Mutations in a minibinder against a TusA family sulfurtransferase

The target was a sulfurtransferase TusA family protein from an Anaerolineae bacterium.

Target sequence: MANIEITFEKIWETDTWYDAGDKGCAEGPIQEIAAIMRELGPGQTLEIHATDPTVRIDLPAWARLTGHEVVEEREHHYLLRRGDF

Starting minibinder: SRLIREARENMERIIRLLRRGPDSRRVQREIVRLLREIVDSLERLVARGNEKARPALELLGSRANEADKDIEAAVRSLAGVADGVRDFLQDLN

Co-folded model of the target and the binder:
């Protein structure tokens, strides 16, 4: 079983997490987030930590485009909910 | 709609180019040319009141703007959202 240690301090209780660190969108965080969302069940939640400003712009647009939801954004944290489809 | 059909066709062309390997500057320039055509189509859709197209416009528009500064980064960034945009465009009406 893989040992994956959390690399940031979470602020919500969520089903899973992803740390993009300081990666900008050219470094693949949206593709990784999409892969995680495909593994979640409908309505399940993901907490994302991402410090690059390109993610702040892209992630809400990507969520709307794919039928998911950015439930809350606080500082460098994003709470995503998988769509019910 | 003609605008949606054009956007779909151009997005399919982008995906084919991405799959062949977008390392050549000629290919990257062609991807960006197609990207800008899609952005134009989406801008016209939004201008006509199709607000459902706006998330695709936001994602693709930011990458078109980045291409002016760093075409390789823009193409890599586009590759990360391309499948989602293609699927979205298939369902847009």
């Amino acid at each position: 079983m893989a040992n994956i240690e959390i690399t940031f301090e979470k602020i919500w209780e969520t089903d899973t997490w992803y740390d993009a660190g300081d990666k900008g969108c050219a470094e693949g965080p949206i593709q990784e987030i999409a892969a995680i969302m495909r593994e979640l069940g409908p309505g399940q939640t993901l907490e994302i930590h991402a410090t690059d400003p390109t993610v702040r712009i892209d992630l809400p647009a990507w969520a709307r485009l794919t039928g998911h939801e950015v439930v809350e954004e606080r500082e460098h944290h994003y709470l995503l909910r998988r769509g019910d489809f | 709609s003609r605008l949606i059909r054009e956007a779909r066709e151009n997005m399919e062309r982008i995906i084919r180019l991405l799959r062949r390997g977008p390392d050549s500057r000629r290919v990257q320039r062609e991807i960006v040319r197609l990207l800008r055509e899609i952005v134009d189509s989406l801008e016209r859709l939004v201008a006509r009141g199709n607000e459902k197209a706006r998330p695709a416009l936001e994602l693709l528009g930011s990458r078109a703007n980045e291409a002016d500064k760093d075409i390789e980064a823009a193409v890599r960034s586009l590759a990360g959202v391309a499948d989602g945009v293609r699927d979205f465009l298939q369902d847009l009406n």

All structures and binding effects described here are model predictions, and experiments might show otherwise.

The first step introduced A79S and G80Y into the binder's fourth helix. Ala79 had no stable contact with the target, and Gly80 only grazed target Ile30 and Gln31. Predicted affinity increased greatly, and the variant became the reference, the design on which further mutations were built and judged. Tyr80 lay against target Ala26, Gly28 and Gln31, while Ser79 stayed clear of the interface. Binder Ser62 gained a hydrogen bond to target Asp58, although some packing was lost elsewhere. The aromatic ring probably covered surface that glycine had left bare, but the two mutations were not tested separately.

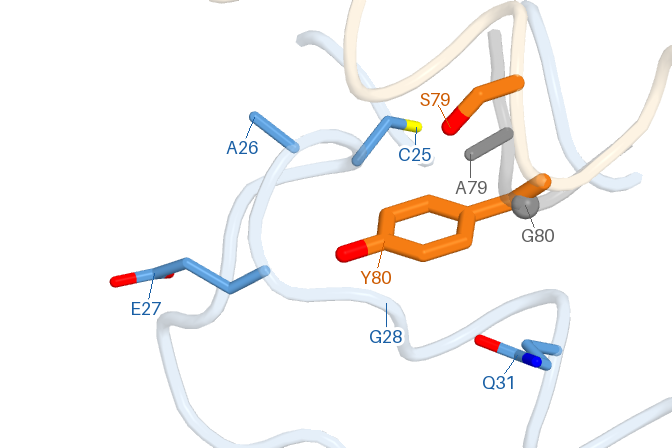
G80Y and A79S near target Ala26, Gly28 and Gln31, with old side chains gray, new ones orange and target residues blue. Dashes in these pictures mark polar contacts in a single prediction; some don't hold up in repeat predictions, and the text doesn't count them.

The next step combined the reversions S79A and Y80G with G84D. Ser79 had no partner, Tyr80 covered the patch around target Gly28, and Gly84 brushed target Leu65. The variant was predicted to bind more weakly. Asp84 hydrogen-bonded to target Trp62 and met Thr66, but this apparently did not make up for losing the tyrosine's packing and the hydrogen bond from binder Ser62.

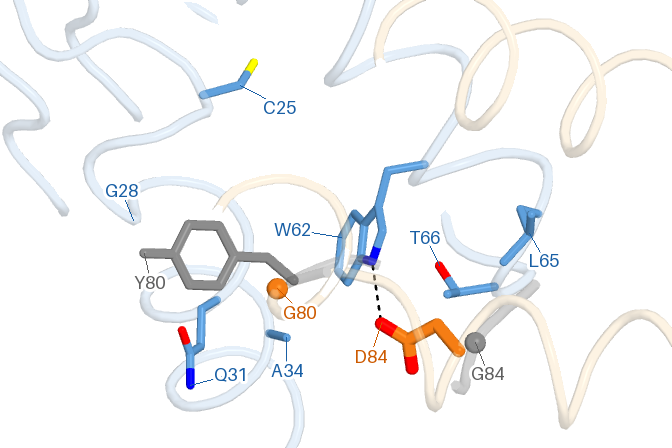
Y80G and G84D with target Gly28, Gln31, Trp62 and Thr66.

G84D was then paired with E66R, which replaced a third-helix glutamate at the edge of target Thr54. Predicted affinity was essentially unchanged, so the reference was kept. Asp84 again reached target Trp62 and Thr66, whereas Arg66 only skimmed Ala26 and Thr54. The cost of stripping water from a carboxylate may have offset the new hydrogen bond.

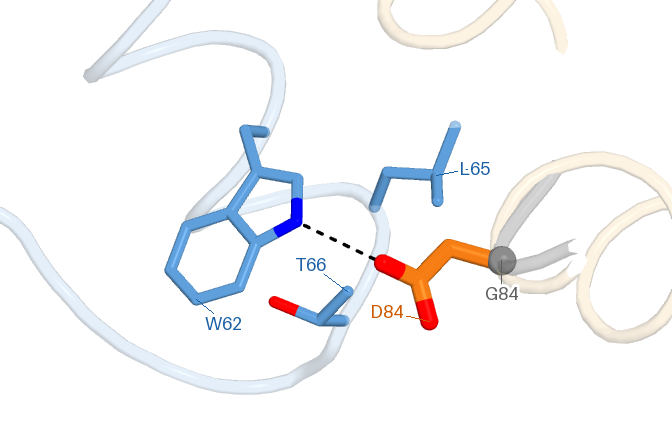
G84D beside target Trp62, Leu65 and Thr66.

R76I and S77L placed hydrophobic side chains where Arg76 had rested on target Ala26 and Ser77 on target Cys25. The pair was predicted to be very harmful. No reliable binding arrangement emerged, so new contacts could not be assessed. Branched side chains may have fitted poorly against this end of a target helix.

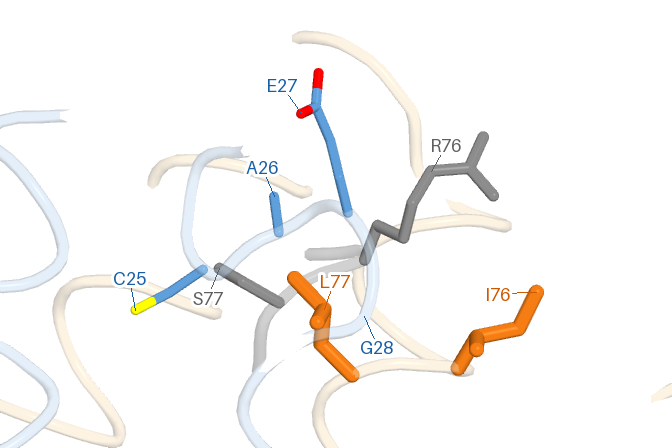
S77L and R76I near target Cys25, Ala26 and Glu27.

Another step brought together E66K, Y80G and G84D, changing the residues next to target Thr54, Gly28 and Leu65, respectively. The modelled interface deteriorated sharply. Lys66 found no lasting partner, Gly80 kept only a faint contact with target Gln31, and Asp84 bonded to Trp62 as before. Removal of the ring was again a plausible cause, though the lysine may have added to the loss.

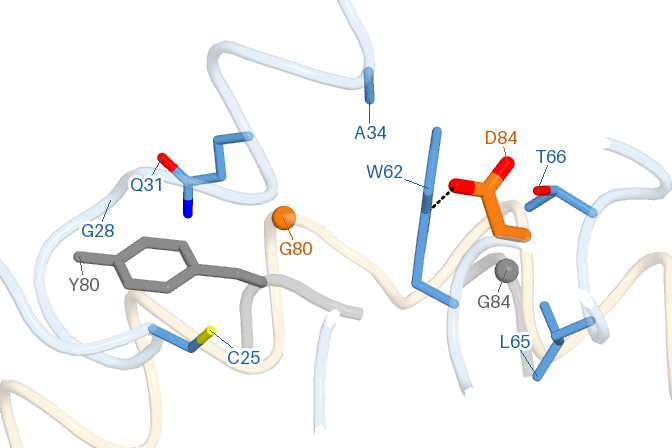
Y80G and G84D shown with target Gly28, Gln31, Trp62 and Leu65.

R76L and F88Y altered the arginine on target Ala26 and the fourth-helix phenylalanine on target Leu65. Together they were expected to hurt considerably. Leu76 scarcely reached Ala26, while Tyr88 still lay against Leu65. Lost arginine packing or a hydroxyl in nonpolar surroundings could have been responsible, but the contacts changed little for so large an effect.

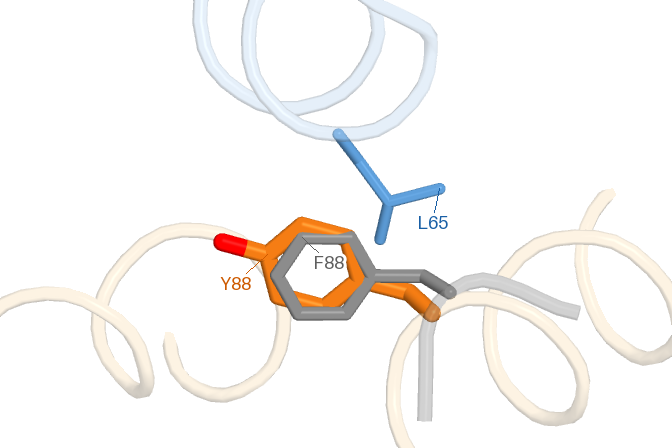
F88Y next to target Leu65.

F88Y was also tried with L59A, which shortened a third-helix leucine nestled among target Asp58, Ala61 and Trp62. Predicted affinity decreased steeply. The binder could not be placed on the target with any certainty. Alanine would probably leave a gap in the hydrophobic contact, although the tyrosine could not be excluded as a cause.

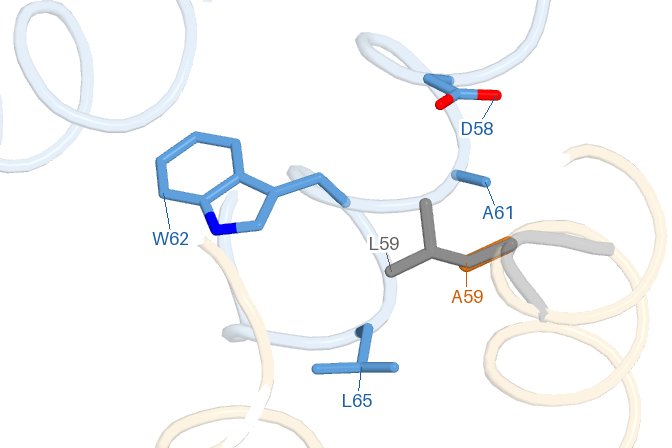
L59A, overlaid on the reference pose, with target Asp58, Ala61, Trp62 and Leu65.

The following step made the substitutions E58D, A73G and R76K. Binder Glu58 had lightly touched target Ala61 and Arg64, Ala73 had grazed target Ala26, and Arg76 had packed against that same alanine. This variant was predicted to bind much more weakly. The new aspartate formed a salt bridge with target Arg64, but Gly73 and Lys76 both made only marginal contact with Ala26. Thinner coverage there, perhaps with a helix loosened by glycine, may have outweighed the charge pair.

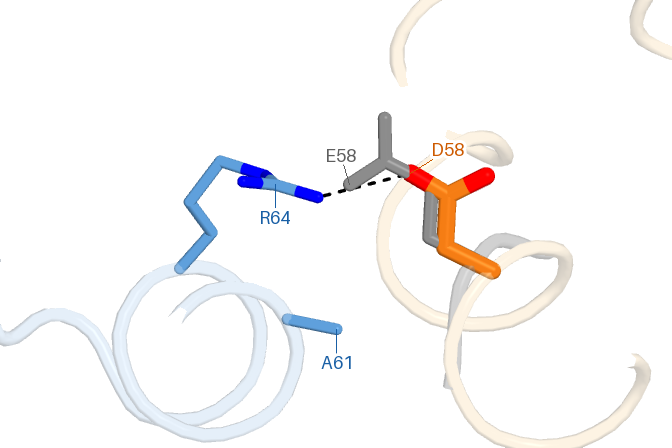
E58D facing target Ala61 and Arg64.

L59F, S77Q and Y80H changed the leucine beside target Trp62, the serine on target Cys25 and the tyrosine over target Gly28. The combination was predicted to be strongly harmful. Its placement was too uncertain for contacts to be read. The first two mutations may have crowded the interface, while histidine offered a smaller, more polar ring than tyrosine.

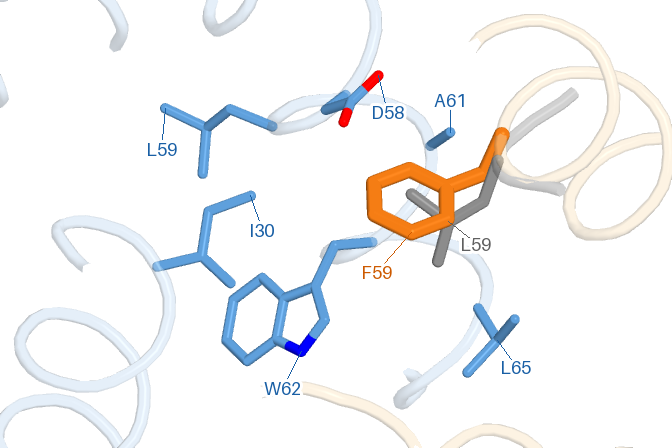
L59F, superimposed on the reference pose, near target Ile30, Asp58, Trp62 and Leu65.

Next came R63I, Y80G and F88H. Arg63, in the third helix, had formed a salt bridge with target Asp58, while Tyr80 and Phe88 had covered target Gly28 and Leu65. The modelled interface deteriorated markedly. Ile63 settled against target Ala26, the Gly80 backbone hydrogen-bonded to Trp62, and His88 remained on Leu65. Binder Ser77 also bonded to the Ala26 backbone. These contacts were presumably poor compensation for a salt bridge and two large aromatic side chains.

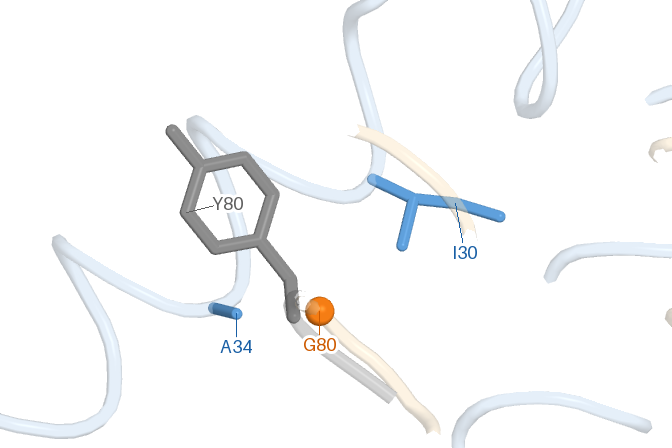
Y80G near target Ile30 and Ala34, with the old binder laid onto the new pose.

E58G and S77M replaced the glutamate bordering target Ala61 and Arg64 and the serine on target Cys25. They were expected to hurt badly. The prediction gave no dependable complex. Glycine may have destabilized the third helix while removing a negative charge near Arg64, and the methionine's share could not be separated from this.

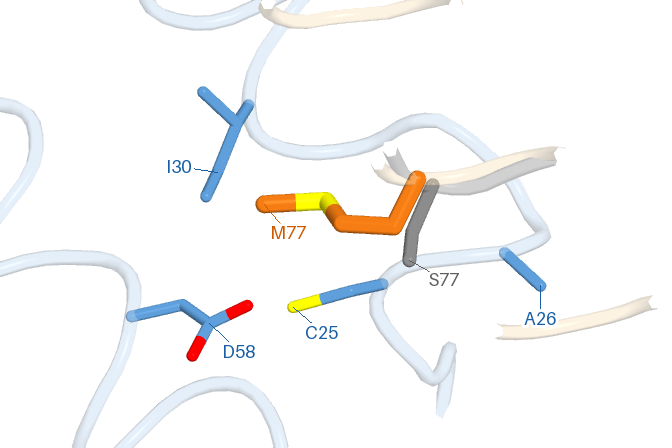
S77M, overlaid on the reference pose, with target Cys25, Ala26 and Ile30.

R63I was then combined with A73K, altering the salt-bridge partner of target Asp58 and the alanine at the fringe of target Ala26. Predicted affinity decreased. Lys73 packed against Ala26, but Ile63 had no persistent contact. The likely cost was leaving the charge on Asp58 without a positive partner.

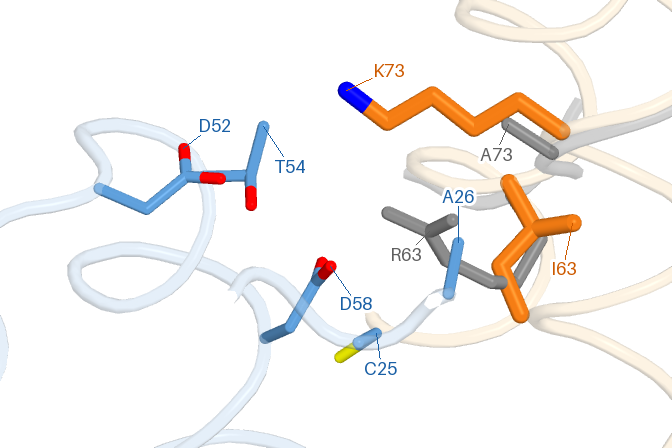
A73K and R63I with target Ala26, Thr54 and Asp58.

K52E, R63I and E66R were introduced together in the third helix. Lys52 had no regular target contact, Arg63 paired with target Asp58, and Glu66 just reached target Thr54. The variant was predicted to bind more tightly and became the new reference. Arg66 packed against Thr54 and took over the salt bridge to Asp58, which Ile63 only brushed. Glu52 stayed off the target. Binder Ser77 gained a hydrogen bond to the target's Ala26 backbone, and binder Leu59 lost contact with Ala61.

Arg66 had not formed this bridge in the earlier variant that retained Arg63, which suggested that removing one arginine gave the other access to Asp58. A contribution from K52E remained possible.

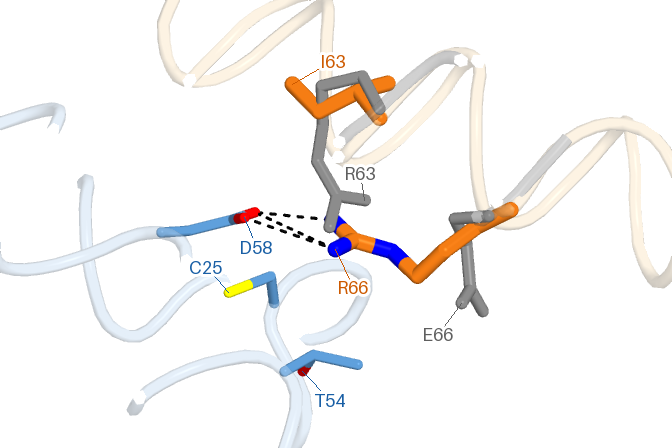
E66R and R63I beside target Cys25, Thr54 and Asp58.

On this background, A56F and S77M enlarged an alanine at the margin of target Leu65 and the serine that touched Cys25 and bonded to Ala26. The pair was predicted to be harmless but no improvement, and was not kept. The binder shifted, with Phe56 against target Ala61, Arg64 and Leu65, and Met77 against Ala26 and Ile30. Binder Pro55 lost its packing, and Glu58 lost the salt bridge to target Arg64 that it made in this reference. Gains and losses seemed to cancel, and methionine at position 77 could evidently be accommodated in some settings.

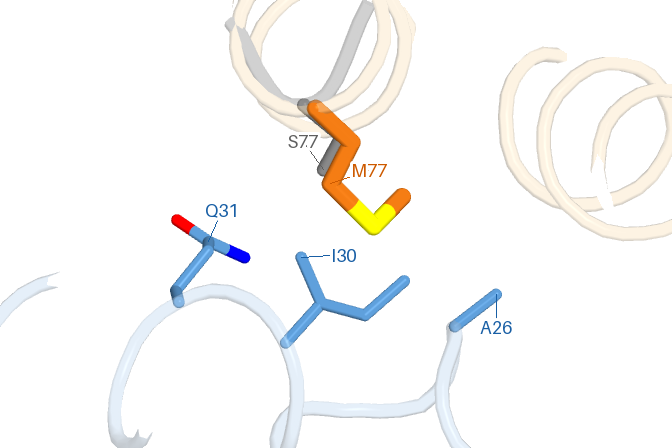
S77M near target Ala26, Ile30 and Gln31, with the old binder laid onto the new pose.

R76H and Y80R changed the arginine that now both packed on target Ala26 and bonded to its backbone, and the tyrosine spanning Ala26, Gly28 and Gln31. Much weaker binding was predicted. The model found no convincing way to dock the variant. Histidine may have lacked the reach for the backbone bond, and a flexible, charged arginine may have been a poor substitute for the flat ring.

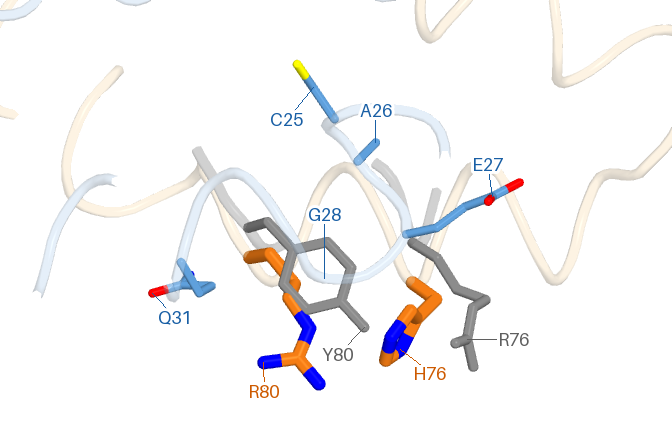
Y80R and R76H with target Ala26, Glu27, Gly28 and Gln31.

E58Q, I63N and V81L replaced the glutamate paired with target Arg64, the isoleucine near target Asp58 and the valine against target Trp62. Predicted affinity fell substantially. With no trustworthy bound structure, the cause was unclear. Glutamine could not form the salt bridge, asparagine suits helices poorly, and leucine may have been too large beside the tryptophan.

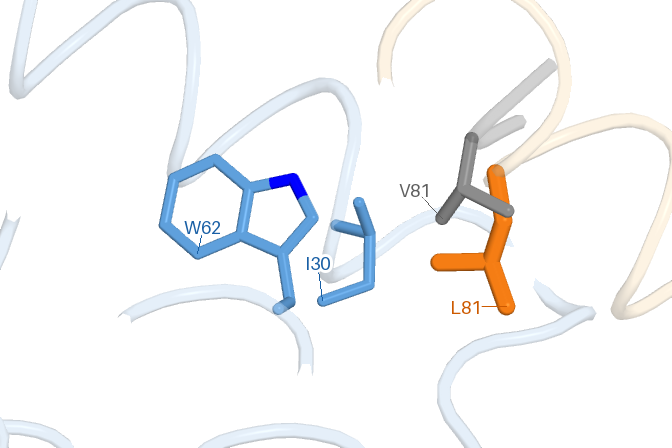
V81L next to target Ile30 and Trp62.

The best design overall therefore carried K52E, R63I, E66R, A79S and G80Y. Its interface was modelled with confidence, and it was predicted to bind far more tightly than the starting minibinder.

Final sequence: SRLIREARENMERIIRLLRRGPDSRRVQREIVRLLREIVDSLERLVARGNEEARPALELLGSIANRADKDIEAAVRSLSYVADGVRDFLQDLN

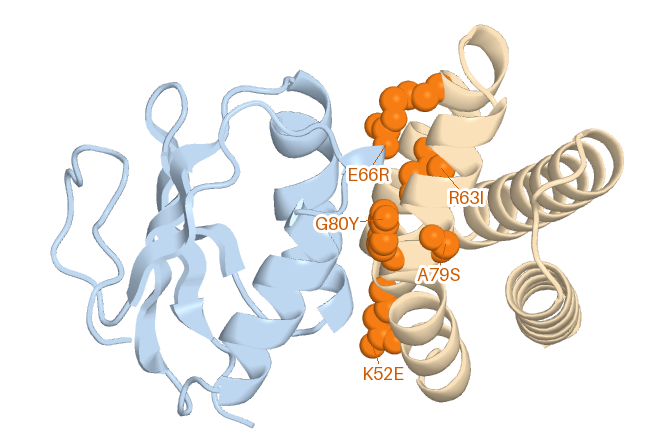
The final complex, with the target pale blue, the binder pale orange and the side chains that differ from the start as orange spheres.

The predictions favored a binder that covered the target's Cys25 to Gln31 region with its fourth helix. This meant a large aromatic ring, Tyr80, over Ala26, Gly28 and Gln31, with the long Arg76 and the small Ser77 hydrogen-bonding to the Ala26 backbone. On the neighboring nonpolar surface, they favored binder Leu59 and Val81 against target Trp62, and Pro55 and Phe88 against Leu65. Target Asp58 was best served by a positive partner, Arg66, together with a hydrogen bond from Ser62, while target Arg64 was matched by binder Glu58.

The changes to avoid were removing the ring at position 80, leaving target Asp58 unpaired, replacing Arg76, resizing Leu59 or making Phe88 more polar. Extra bulk at position 77 and a further hydrogen bond from position 84 brought no predicted gain. Because every step combined mutations, these preferences remained inferences from groups of changes.